# Nanobody design against a Desulfovibrionaceae response regulator domain

The target is a response regulatory domain-containing protein from Desulfovibrionaceae, possibly a single domain of a longer chain.

Target sequence: MDILIVTSRPEHWAPVLPVMEGRGASVRQAGSLEQGMELVRQQAPALAVLDLGLEPEELRKAVIDILMVNAMIHTAAVSPMTAAEFHDKMEGLGMLMSLPVDFSVQDVEKMMTALEGLAG

Starting nanobody (VHH): QVQLQESGGGLVQAGGSLRLSCAASAALSRGNIMGWYRQAPGKERAAAAAALSSGITNAADSVKGRFTISRDNAKNTVYLQMNSLKPEDTAVYYCAARELDPDSRSYWGQGTQVTVSS

Predicted starting complex, target first:
């Protein structure tokens, strides 16, 4: 399962990469939205996770841009918004979920479980 | 459940044109994307073009300027106009749709063969 992480803070993901890989993920990383979009065009991931501190309007645009490349890509984002605020601001985009800024291993495991449920 | 039915594939000479059609058996939810994907022999399925229900469209770089996607909402149908066809465009072309809200659901057509001879 191919997962793309687009993050300005790759050190925050390093502890969870083994957990994701242990569940069968193949993880690619990008340091900017531009690099992330290039990787999406090269090979569409099953999940793209956006961790760039984007404001809600910027995040909506990024998700739409990803879906326009391949509508079957699932998306998630790291966000300071509560789950309720995130749902409200990101409505209509089919996003899998949000992760808190200080996400834990358990948060990532929940994301992986949710993604796996979509495969079946 | 929505079903997607493709038509319009076939054999064509390089430089030629084809128009693919894909009809949905029922209207999709208001927020949706319909698109065309293709799988060449020995390769993974890749997106070729997409159309958002709002009218925004995109095409893969490899086909940009040659392929045009359009929608007829009254007929629940999406089209792919393929011009200036090349042998590397030979593939099975699949229509696909994704409903974004409230439930994210995906649908695939059965595929239609496009063969471009040199």
């Amino acid at each position: 399962m191919d997962i793309l992480i687009v993050t300005s803070r790759p050190e925050h993901w390093a502890p969870v990469l083994p957990v994701m890989e242990g569940r069968g993920a193949s993880v690619r990383q990008a340091g900017s939205l531009e690099q992330g979009m290039e990787l999406v065009r090269q090979q569409a991931p099953a999940l793209a996770v956006l961790d760039l501190g984007l404001e809600p309007e910027e995040l909506r645009k990024a998700v739409i841009d990803i879906l326009m490349v391949n509508a079957m890509i699932h998306t998630a984002a790291v966000s300071p918004m509560t789950a309720a605020e995130f749902h409200d601001k990101m409505e209509g985009l089919g996003m899998l979920m949000s992760l808190p800024v200080d996400f834990s291993v358990q948060d990532v495991e929940k994301m992986m479980t949710a993604l796996e449920g979509l495969a079946g | 459940q929505v079903q997607l039915q493709e038509s319009g594939g076939g054999l064509v000479q390089a430089g030629g044109s084809l128009r693919l059609s894909c009809a949905a058996s029922a209207a999709l939810s208001r927020g949706n994307i319909m698109g065309w994907y293709r799988q060449a022999p020995g390769k993974e399925r890749a997106a070729a073009a997409a159309a958002l229900s709002s009218g925004i469209t995109n095409a893969a770089d490899s086909v940009k300027g040659r392929f045009t996607i359009s929608r007829d909402n009254a007929k629940n149908t999406v089209y792919l106009q393929m011009n200036s066809l090349k042998p590397e465009d030979t593939a099975v072309y699949y229509c696909a749709a994704r409903e974004l809200d409230p439930d994210s659901r995906s649908y695939w057509g059965q595929g239609t063969q496009v063969t471009v001879s040199s």

The site spans a helix bearing target Ile64, Leu67, Met68 and Val69, the loop from Asn70 to Ile73, strand residue His74, and further loop residues Gln43 and Gly92 to Gly94. Numbering is sequential along each chain, with no antibody scheme.

All structures and binding outcomes here are computed predictions, not measurements. Every mutation is in the binder, and each trial is compared with the parent, the best design up to that point.

## Trial 1: Leu52→Phe + Arg98→Tyr + Tyr107→Asp

If you make these three mutations, predicted binding drops sharply. In the parent, CDR2 Leu52 rests on target Met68, Tyr107 grazes target Met72, and CDR3 Arg98 hydrogen-bonds to the backbone of target Ala71, Ile73 and Gly94. The variant cannot be placed reliably. Tyrosine lacks arginine's several hydrogen-bond donors, a plausible cause, though the other mutations may contribute.

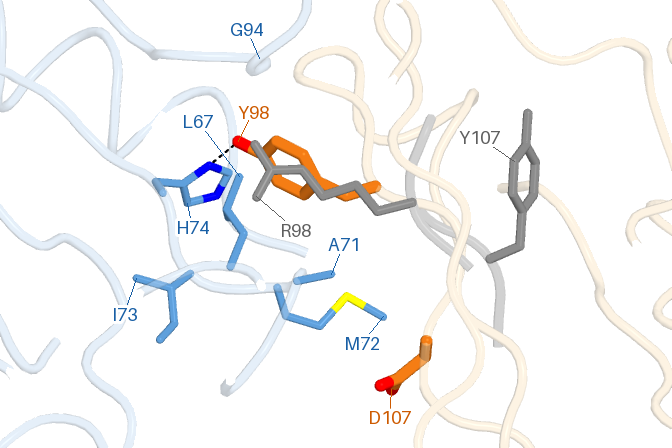
Arg98→Tyr and Tyr107→Asp near target Ala71, Met72, Ile73 and Gly94, with old side chains gray, new ones orange and target residues blue. These views use one predicted model apiece and draw its polar contacts as dashes; the discussion ignores those that don't recur across predictions.

## Trial 2: Ile56→Leu + Leu100→Ser + Ser104→Arg

This combination seems to diminish predicted affinity greatly, leaving no dependable pose. Binder Ile56 and Ser104 only brush the target, whereas Leu100 lies against target Leu67 and Leu93 and makes a backbone hydrogen bond with Gly94. Small, polar serine probably cannot cover that hydrophobic patch.

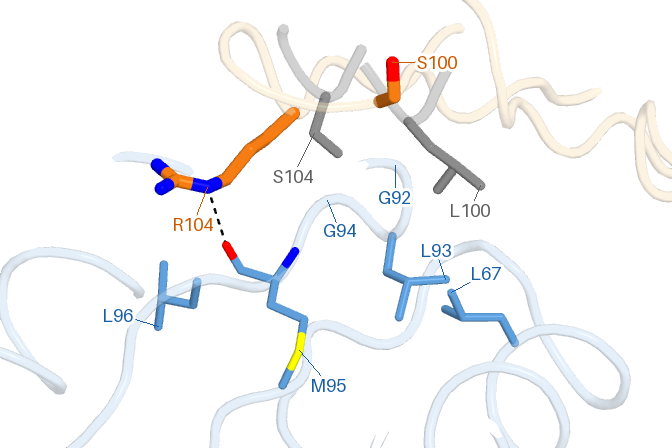
Leu100→Ser and Ser104→Arg near target Leu67, Leu93 and Gly94.

## Trial 3: Ile33→Phe + Arg98→Ile + Ser104→Val

Predicted affinity after these mutations is much reduced, and the binding mode becomes uncertain. Isoleucine at 98 has no side-chain donors for the target backbone. CDR1 Ile33 sits against target Leu67 and Ala71, where a phenyl ring may be too bulky. Ser104 has only a faint contact with target Gly94 to lose.

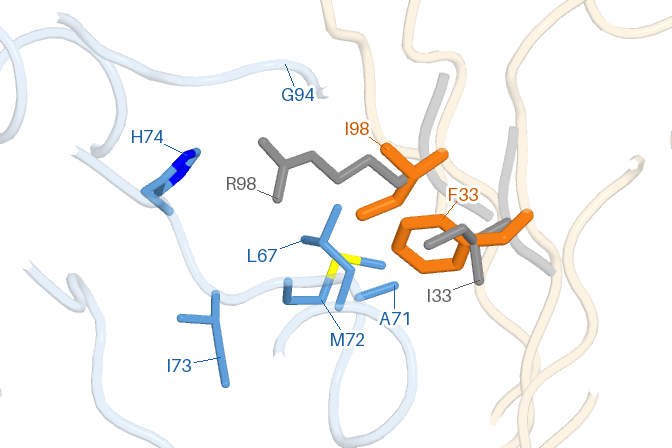
Arg98→Ile and Ile33→Phe, overlaid on the parent's pose, near target Leu67, Ala71 and Ile73.

## Trial 4: Ile33→Ser + Arg98→Ser

The double substitution greatly reduces predicted affinity, and no convincing complex emerges. Serine offers little nonpolar surface at 33, and at 98 it is probably too short to bridge the two target loops. Either loss could explain the result.

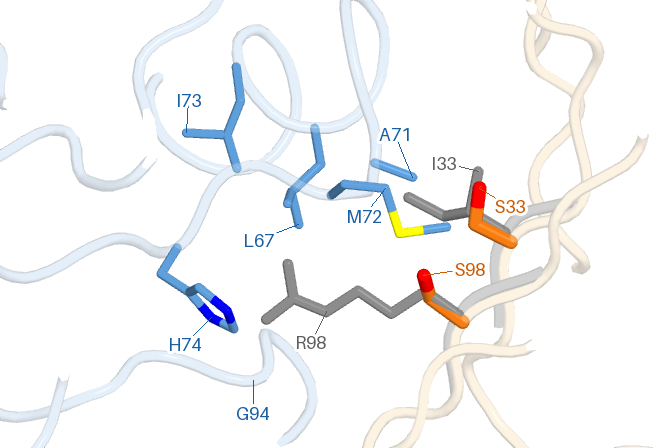
Arg98→Ser and Ile33→Ser, overlaid on the parent's pose, near target Leu67, Ala71 and Gly94.

## Trial 5: Ile33→Phe + Thr57→Trp + Arg98→Ile

This trio seems to hurt predicted binding badly, again without a reliable pose. It repeats two mutations from trial 3 and adds a large ring at binder Thr57, which just reaches target Met68. The shared pair is the likelier cause, so little is learned about tryptophan.

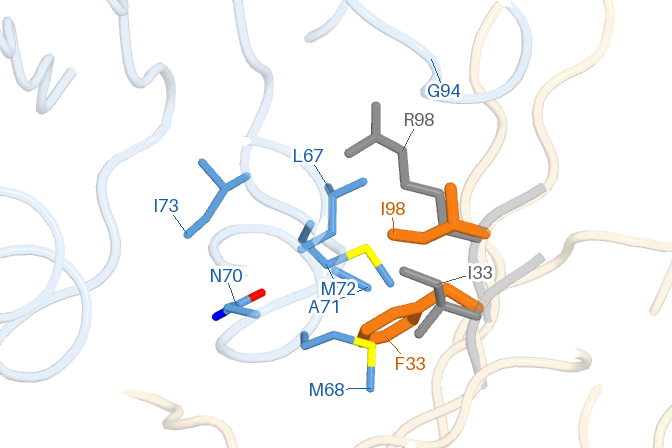
Arg98→Ile and Ile33→Phe, overlaid on the parent's pose, near target Leu67, Met68 and Ala71.

## Trial 6: Leu100→Tyr + Asp101→Tyr

If you introduce both tyrosines, predicted binding falls steeply. Binder Asp101 touches target Gly92 and lies near the like-charged Glu91, so neutralizing it could help in principle. The variant has no trustworthy pose, however, perhaps because the rings crowd this loop or disrupt the leucine packing at 100.

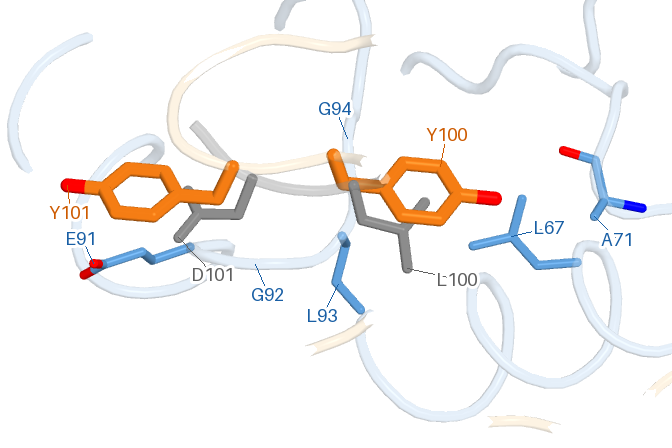
Leu100→Tyr and Asp101→Tyr, overlaid on the parent's pose, near target Leu67, Glu91, Gly92 and Leu93.

## Trial 7: Asn58→Ser + Ser106→Leu

This pair seems to weaken predicted affinity severely, with no settled pose. In the parent, binder Asn58 lies against target Met68, and Ser106 against Met72. Shortening the first may cost contact, while enlarging the second may cause crowding. The trial cannot separate these effects.

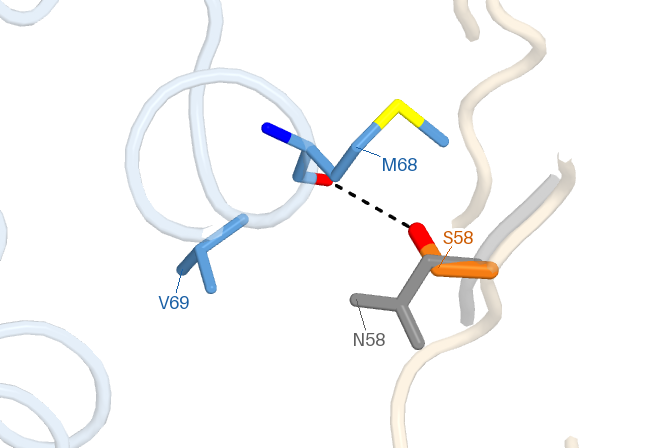
Asn58→Ser near target Met68 and Val69.

## Trial 8: Leu52→Met + Asp103→Ser + Ser104→Asn

Predicted affinity after these mutations is greatly improved. Binder Met52 keeps the contact with target Met68, and position 103 makes no steady contact before or after. Asn104 turns a glancing touch on target Gly94 into packing and a hydrogen bond to its backbone.

Elsewhere, binder Ile56 settles onto Met68, and Asp101 gains hydrogen bonds to the backbone of target Leu93 and Gly94. The longer amide at 104 plausibly helps secure CDR3, though no mutation is isolated. All three carry forward into the new parent.

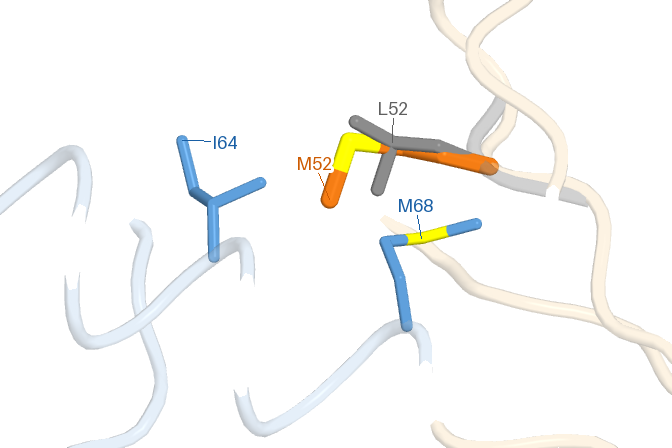
Leu52→Met near target Ile64 and Met68.

## Trial 9: Ile33→Pro + Leu100→Tyr + Asp101→Gly

The triple substitution strongly reduces predicted affinity and leaves the pose unresolved. Proline may distort CDR1, and tyrosine replaces the leucine resting on target Leu93. Glycine removes the side chain of Asp101, a residue now bonded to the target backbone from Gly92 to Gly94. Which change matters most is unclear.

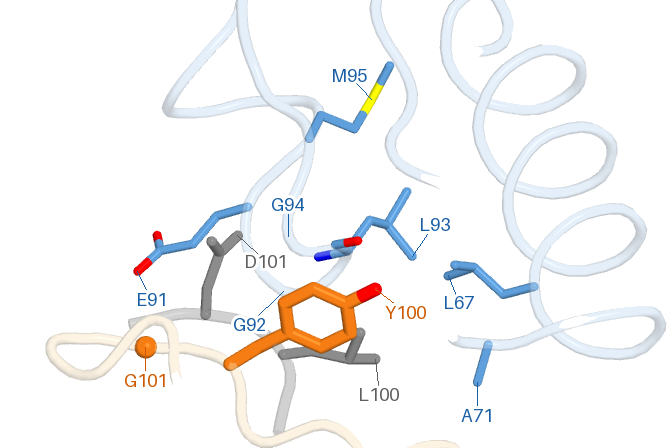
Leu100→Tyr and Asp101→Gly, overlaid on the parent's pose, near target Gly92, Leu93 and Gly94.

## Trial 10: Thr57→Ser + Asp101→Gln + Ser106→Asn

These mutations seem to hurt predicted binding considerably. Binder Ser57 still brushes target Met68, and Asn106 still meets Met72. Gln101 keeps the hydrogen bond to target Gly92 but loses those to Leu93 and Gly94. That loss may contribute, as may the extra bulk at 106.

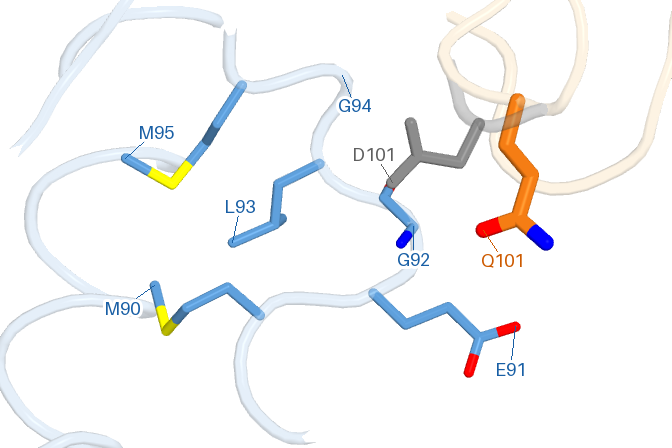
Asp101→Gln near target Gly92, Leu93 and Gly94.

## Trial 11: Ala51→Pro + Arg98→Ser + Asn104→Thr

If you make these changes, predicted binding goes far down, and the complex cannot be modeled with confidence. Binder Arg98 and Asn104 both hydrogen-bond to target Gly94, and their shorter replacements probably cannot reach it. Proline at 51, on the fringe of target Met68, may also strain CDR2.

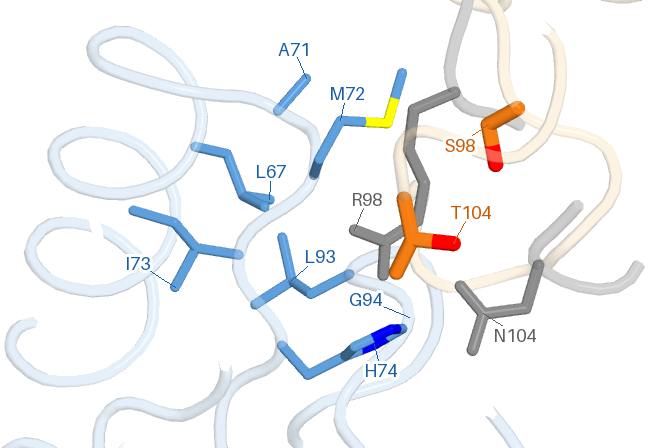
Arg98→Ser and Asn104→Thr, overlaid on the parent's pose, near target Ala71, Ile73 and Gly94.

## Trial 12: Ser53→Asp + Ile56→Leu

This pair seems to enhance predicted affinity. Position 53 has no steady target contact in either form, and Leu56 lies on target Met68 as isoleucine did. Farther away, binder Leu100 picks up contacts with target Leu67 and Gly92, suggesting a subtle reseating that the local contacts do not explain. Both mutations join the parent, which also makes Leu56 an unlikely culprit in trial 2.

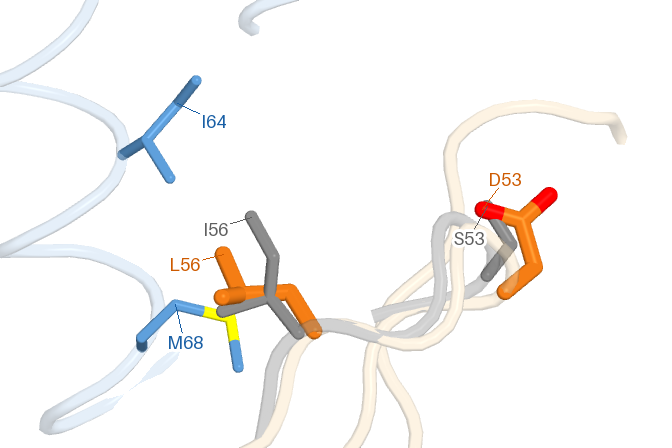
Ile56→Leu and Ser53→Asp, with target Ile64 and Met68.

## Trial 13: Ala97→Phe + Leu100→Ile

Predicted affinity after these two mutations is sharply reduced. Binder Phe97, like alanine, hardly reaches target Met72. Leu100 contacts target Leu67, Gly92, Leu93 and Gly94, but Ile100 retains only Leu93. Binder Asp101 also loses Gly92, and Tyr37 loses a hydrogen bond to target Asn70. Isoleucine branches closer to the backbone, so shape probably matters here as well as hydrophobicity, although Phe97 may share the blame.

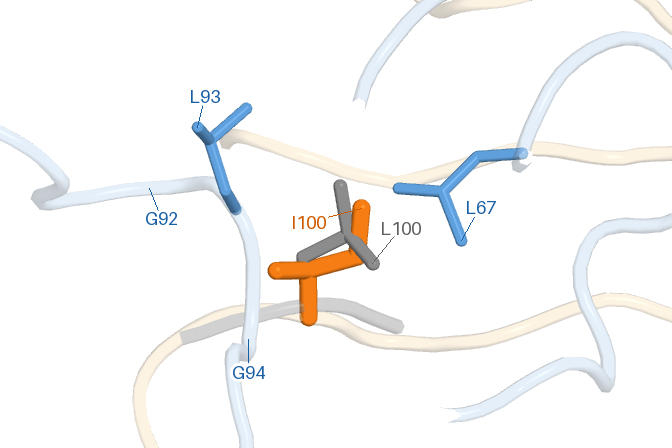
Leu100→Ile near target Leu67, Gly92, Leu93 and Gly94.

## Trial 14: Ala50→Trp + Ala97→Leu + Arg98→Tyr

The triple substitution greatly lowers predicted affinity, and no credible pose remains. Binder Ala50 already touches target Met68, so tryptophan may not fit. Leucine adds bulk at the edge of target Met72, and tyrosine again removes the guanidinium group that links the two target loops.

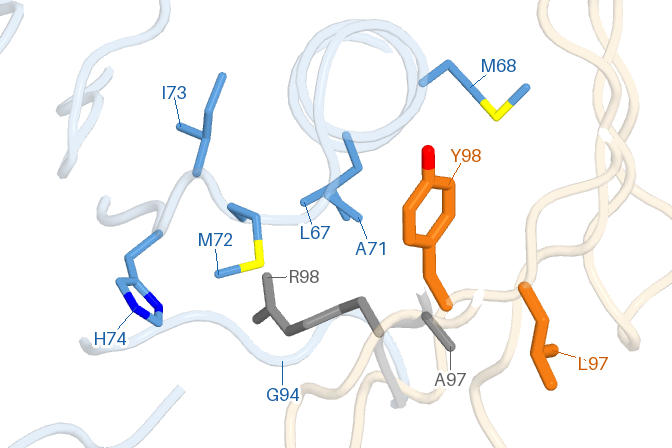
Arg98→Tyr and Ala97→Leu near target Ala71, Met72, Ile73 and Gly94.

## Trial 15: Asp53→Arg + Ser106→Pro

These mutations seem to hurt predicted binding, though less drastically. Binder position 53 still makes no steady contact, and Pro106 remains against target Met72. Binder Ile33 loses its contact with target Met68. Proline may shift CDR3, or the charge reversal may act indirectly, but the contacts do not decide this.

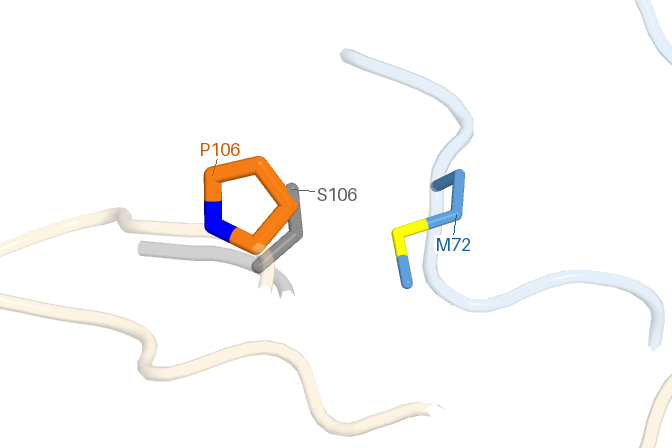
Ser106→Pro beside target Met72.

## Trial 16: Arg98→Leu + Asn104→Tyr

If you make this pair of mutations, predicted binding drops heavily, without a dependable pose. Leucine might mimic the nonpolar stem of Arg98 against target Ala71 and Met72, but it cannot supply the hydrogen bonds. Tyrosine also puts a large ring where Asn104 meets target Gly94.

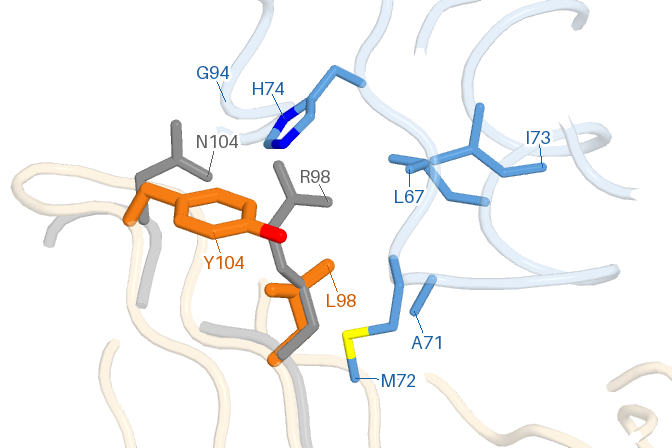
Arg98→Leu and Asn104→Tyr near target Ala71, Met72 and Gly94.

## Trial 17: Gly31→Pro + Ala96→Gly + Asp101→Gly

This combination seems to enhance predicted affinity. CDR1 Pro31 makes a new contact with target Gly92, while position 96 stays marginal to Met72. Gly101 gives up all the steady contacts of aspartate. Binder Leu100 loses Gly92 but regains its backbone hydrogen bond with target Gly94, and Tyr37 trades target Asn70 for Met72.

Proline's added surface and the removal of a negative charge near target Glu91 may together outweigh the losses. The hydrogen bonds at 101 are dispensable in this setting, which points toward Pro33 or Tyr100 as the problem in trial 9. All three mutations carry forward.

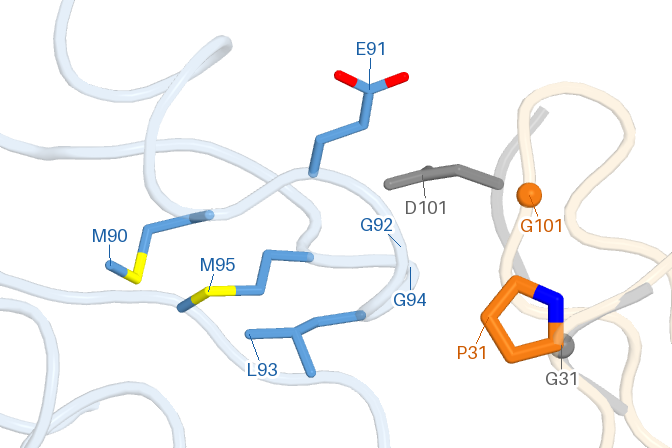
Asp101→Gly and Gly31→Pro near target Glu91, Gly92, Leu93 and Gly94.

## Trial 18: Leu56→Ile + Thr57→Val + Asn104→Tyr

Predicted affinity after these mutations is much reduced. Binder positions 56 and 57 keep their respective close and glancing contacts with target Met68. Tyr104 still lies against target Gly94 but loses the hydrogen bond. That is the clearest visible cost, though reverting position 56 may also count.

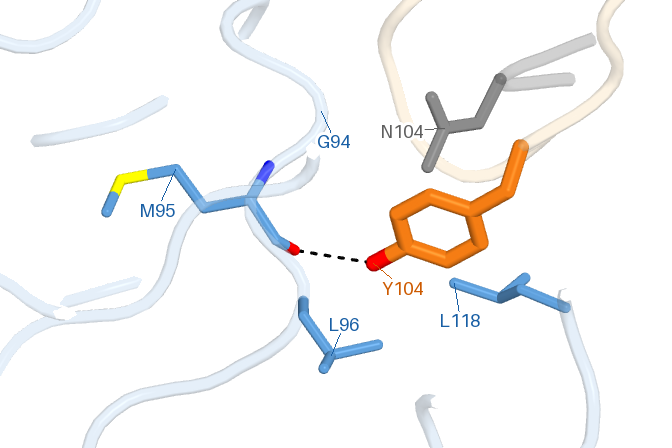
Asn104→Tyr near target Gly94, Met95 and Leu96.

## The final design

The best design comes from trial 17, with a confidently modeled interface and far better predicted binding than the start. It carries Gly31→Pro + Leu52→Met + Ser53→Asp + Ile56→Leu + Ala96→Gly + Asp101→Gly + Asp103→Ser + Ser104→Asn.

Final sequence: QVQLQESGGGLVQAGGSLRLSCAASAALSRPNIMGWYRQAPGKERAAAAAAMDSGLTNAADSVKGRFTISRDNAKNTVYLQMNSLKPEDTAVYYCGARELGPSNRSYWGQGTQVTVSS

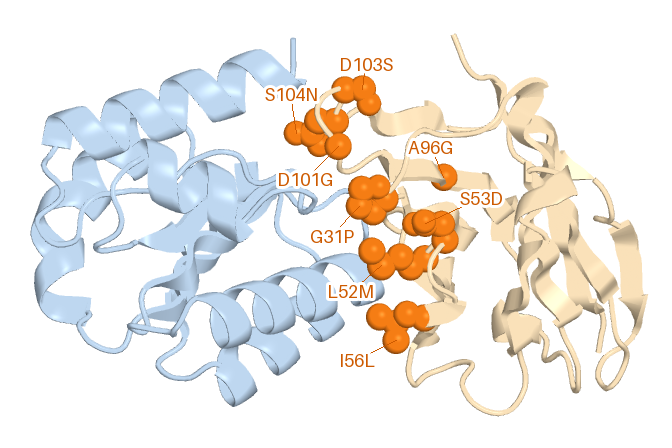
The final complex, with the target pale blue, the binder pale orange and side chains that differ from the start as orange spheres.

## What this target wants from a binder

The predictions favor hydrogen bonds to the target's loop backbone, surrounded by close packing on its leucines and methionines. Because mutations always come in groups, each preference is an inference.

Keep binder Arg98, which ties together target Ala71, Ile73 and Gly94. Every variant lacking it loses a reliable pose. Keep leucine at 100 against target Leu67 and Leu93, since variants with serine, tyrosine or even isoleucine fare much worse. Asparagine at 104 adds a further bond to target Gly94, and proline at 31 can cover Gly92, with glycine tolerated at 101.

Target Met68 is met by binder Ile33, Ala50, Leu56 and Asn58, a set of mostly aliphatic, small to medium side chains. Target Met72 is met by Ser106 and framework Tyr37 and Trp108. Tyr37 also bonds to the backbone of target Ala71, while Ala47 touches Asn70.

The predictions argue against replacing Ile33, enlarging Ser106 or adding aromatic bulk at the interface. Every variant with a new aromatic side chain is predicted to bind far worse than its parent.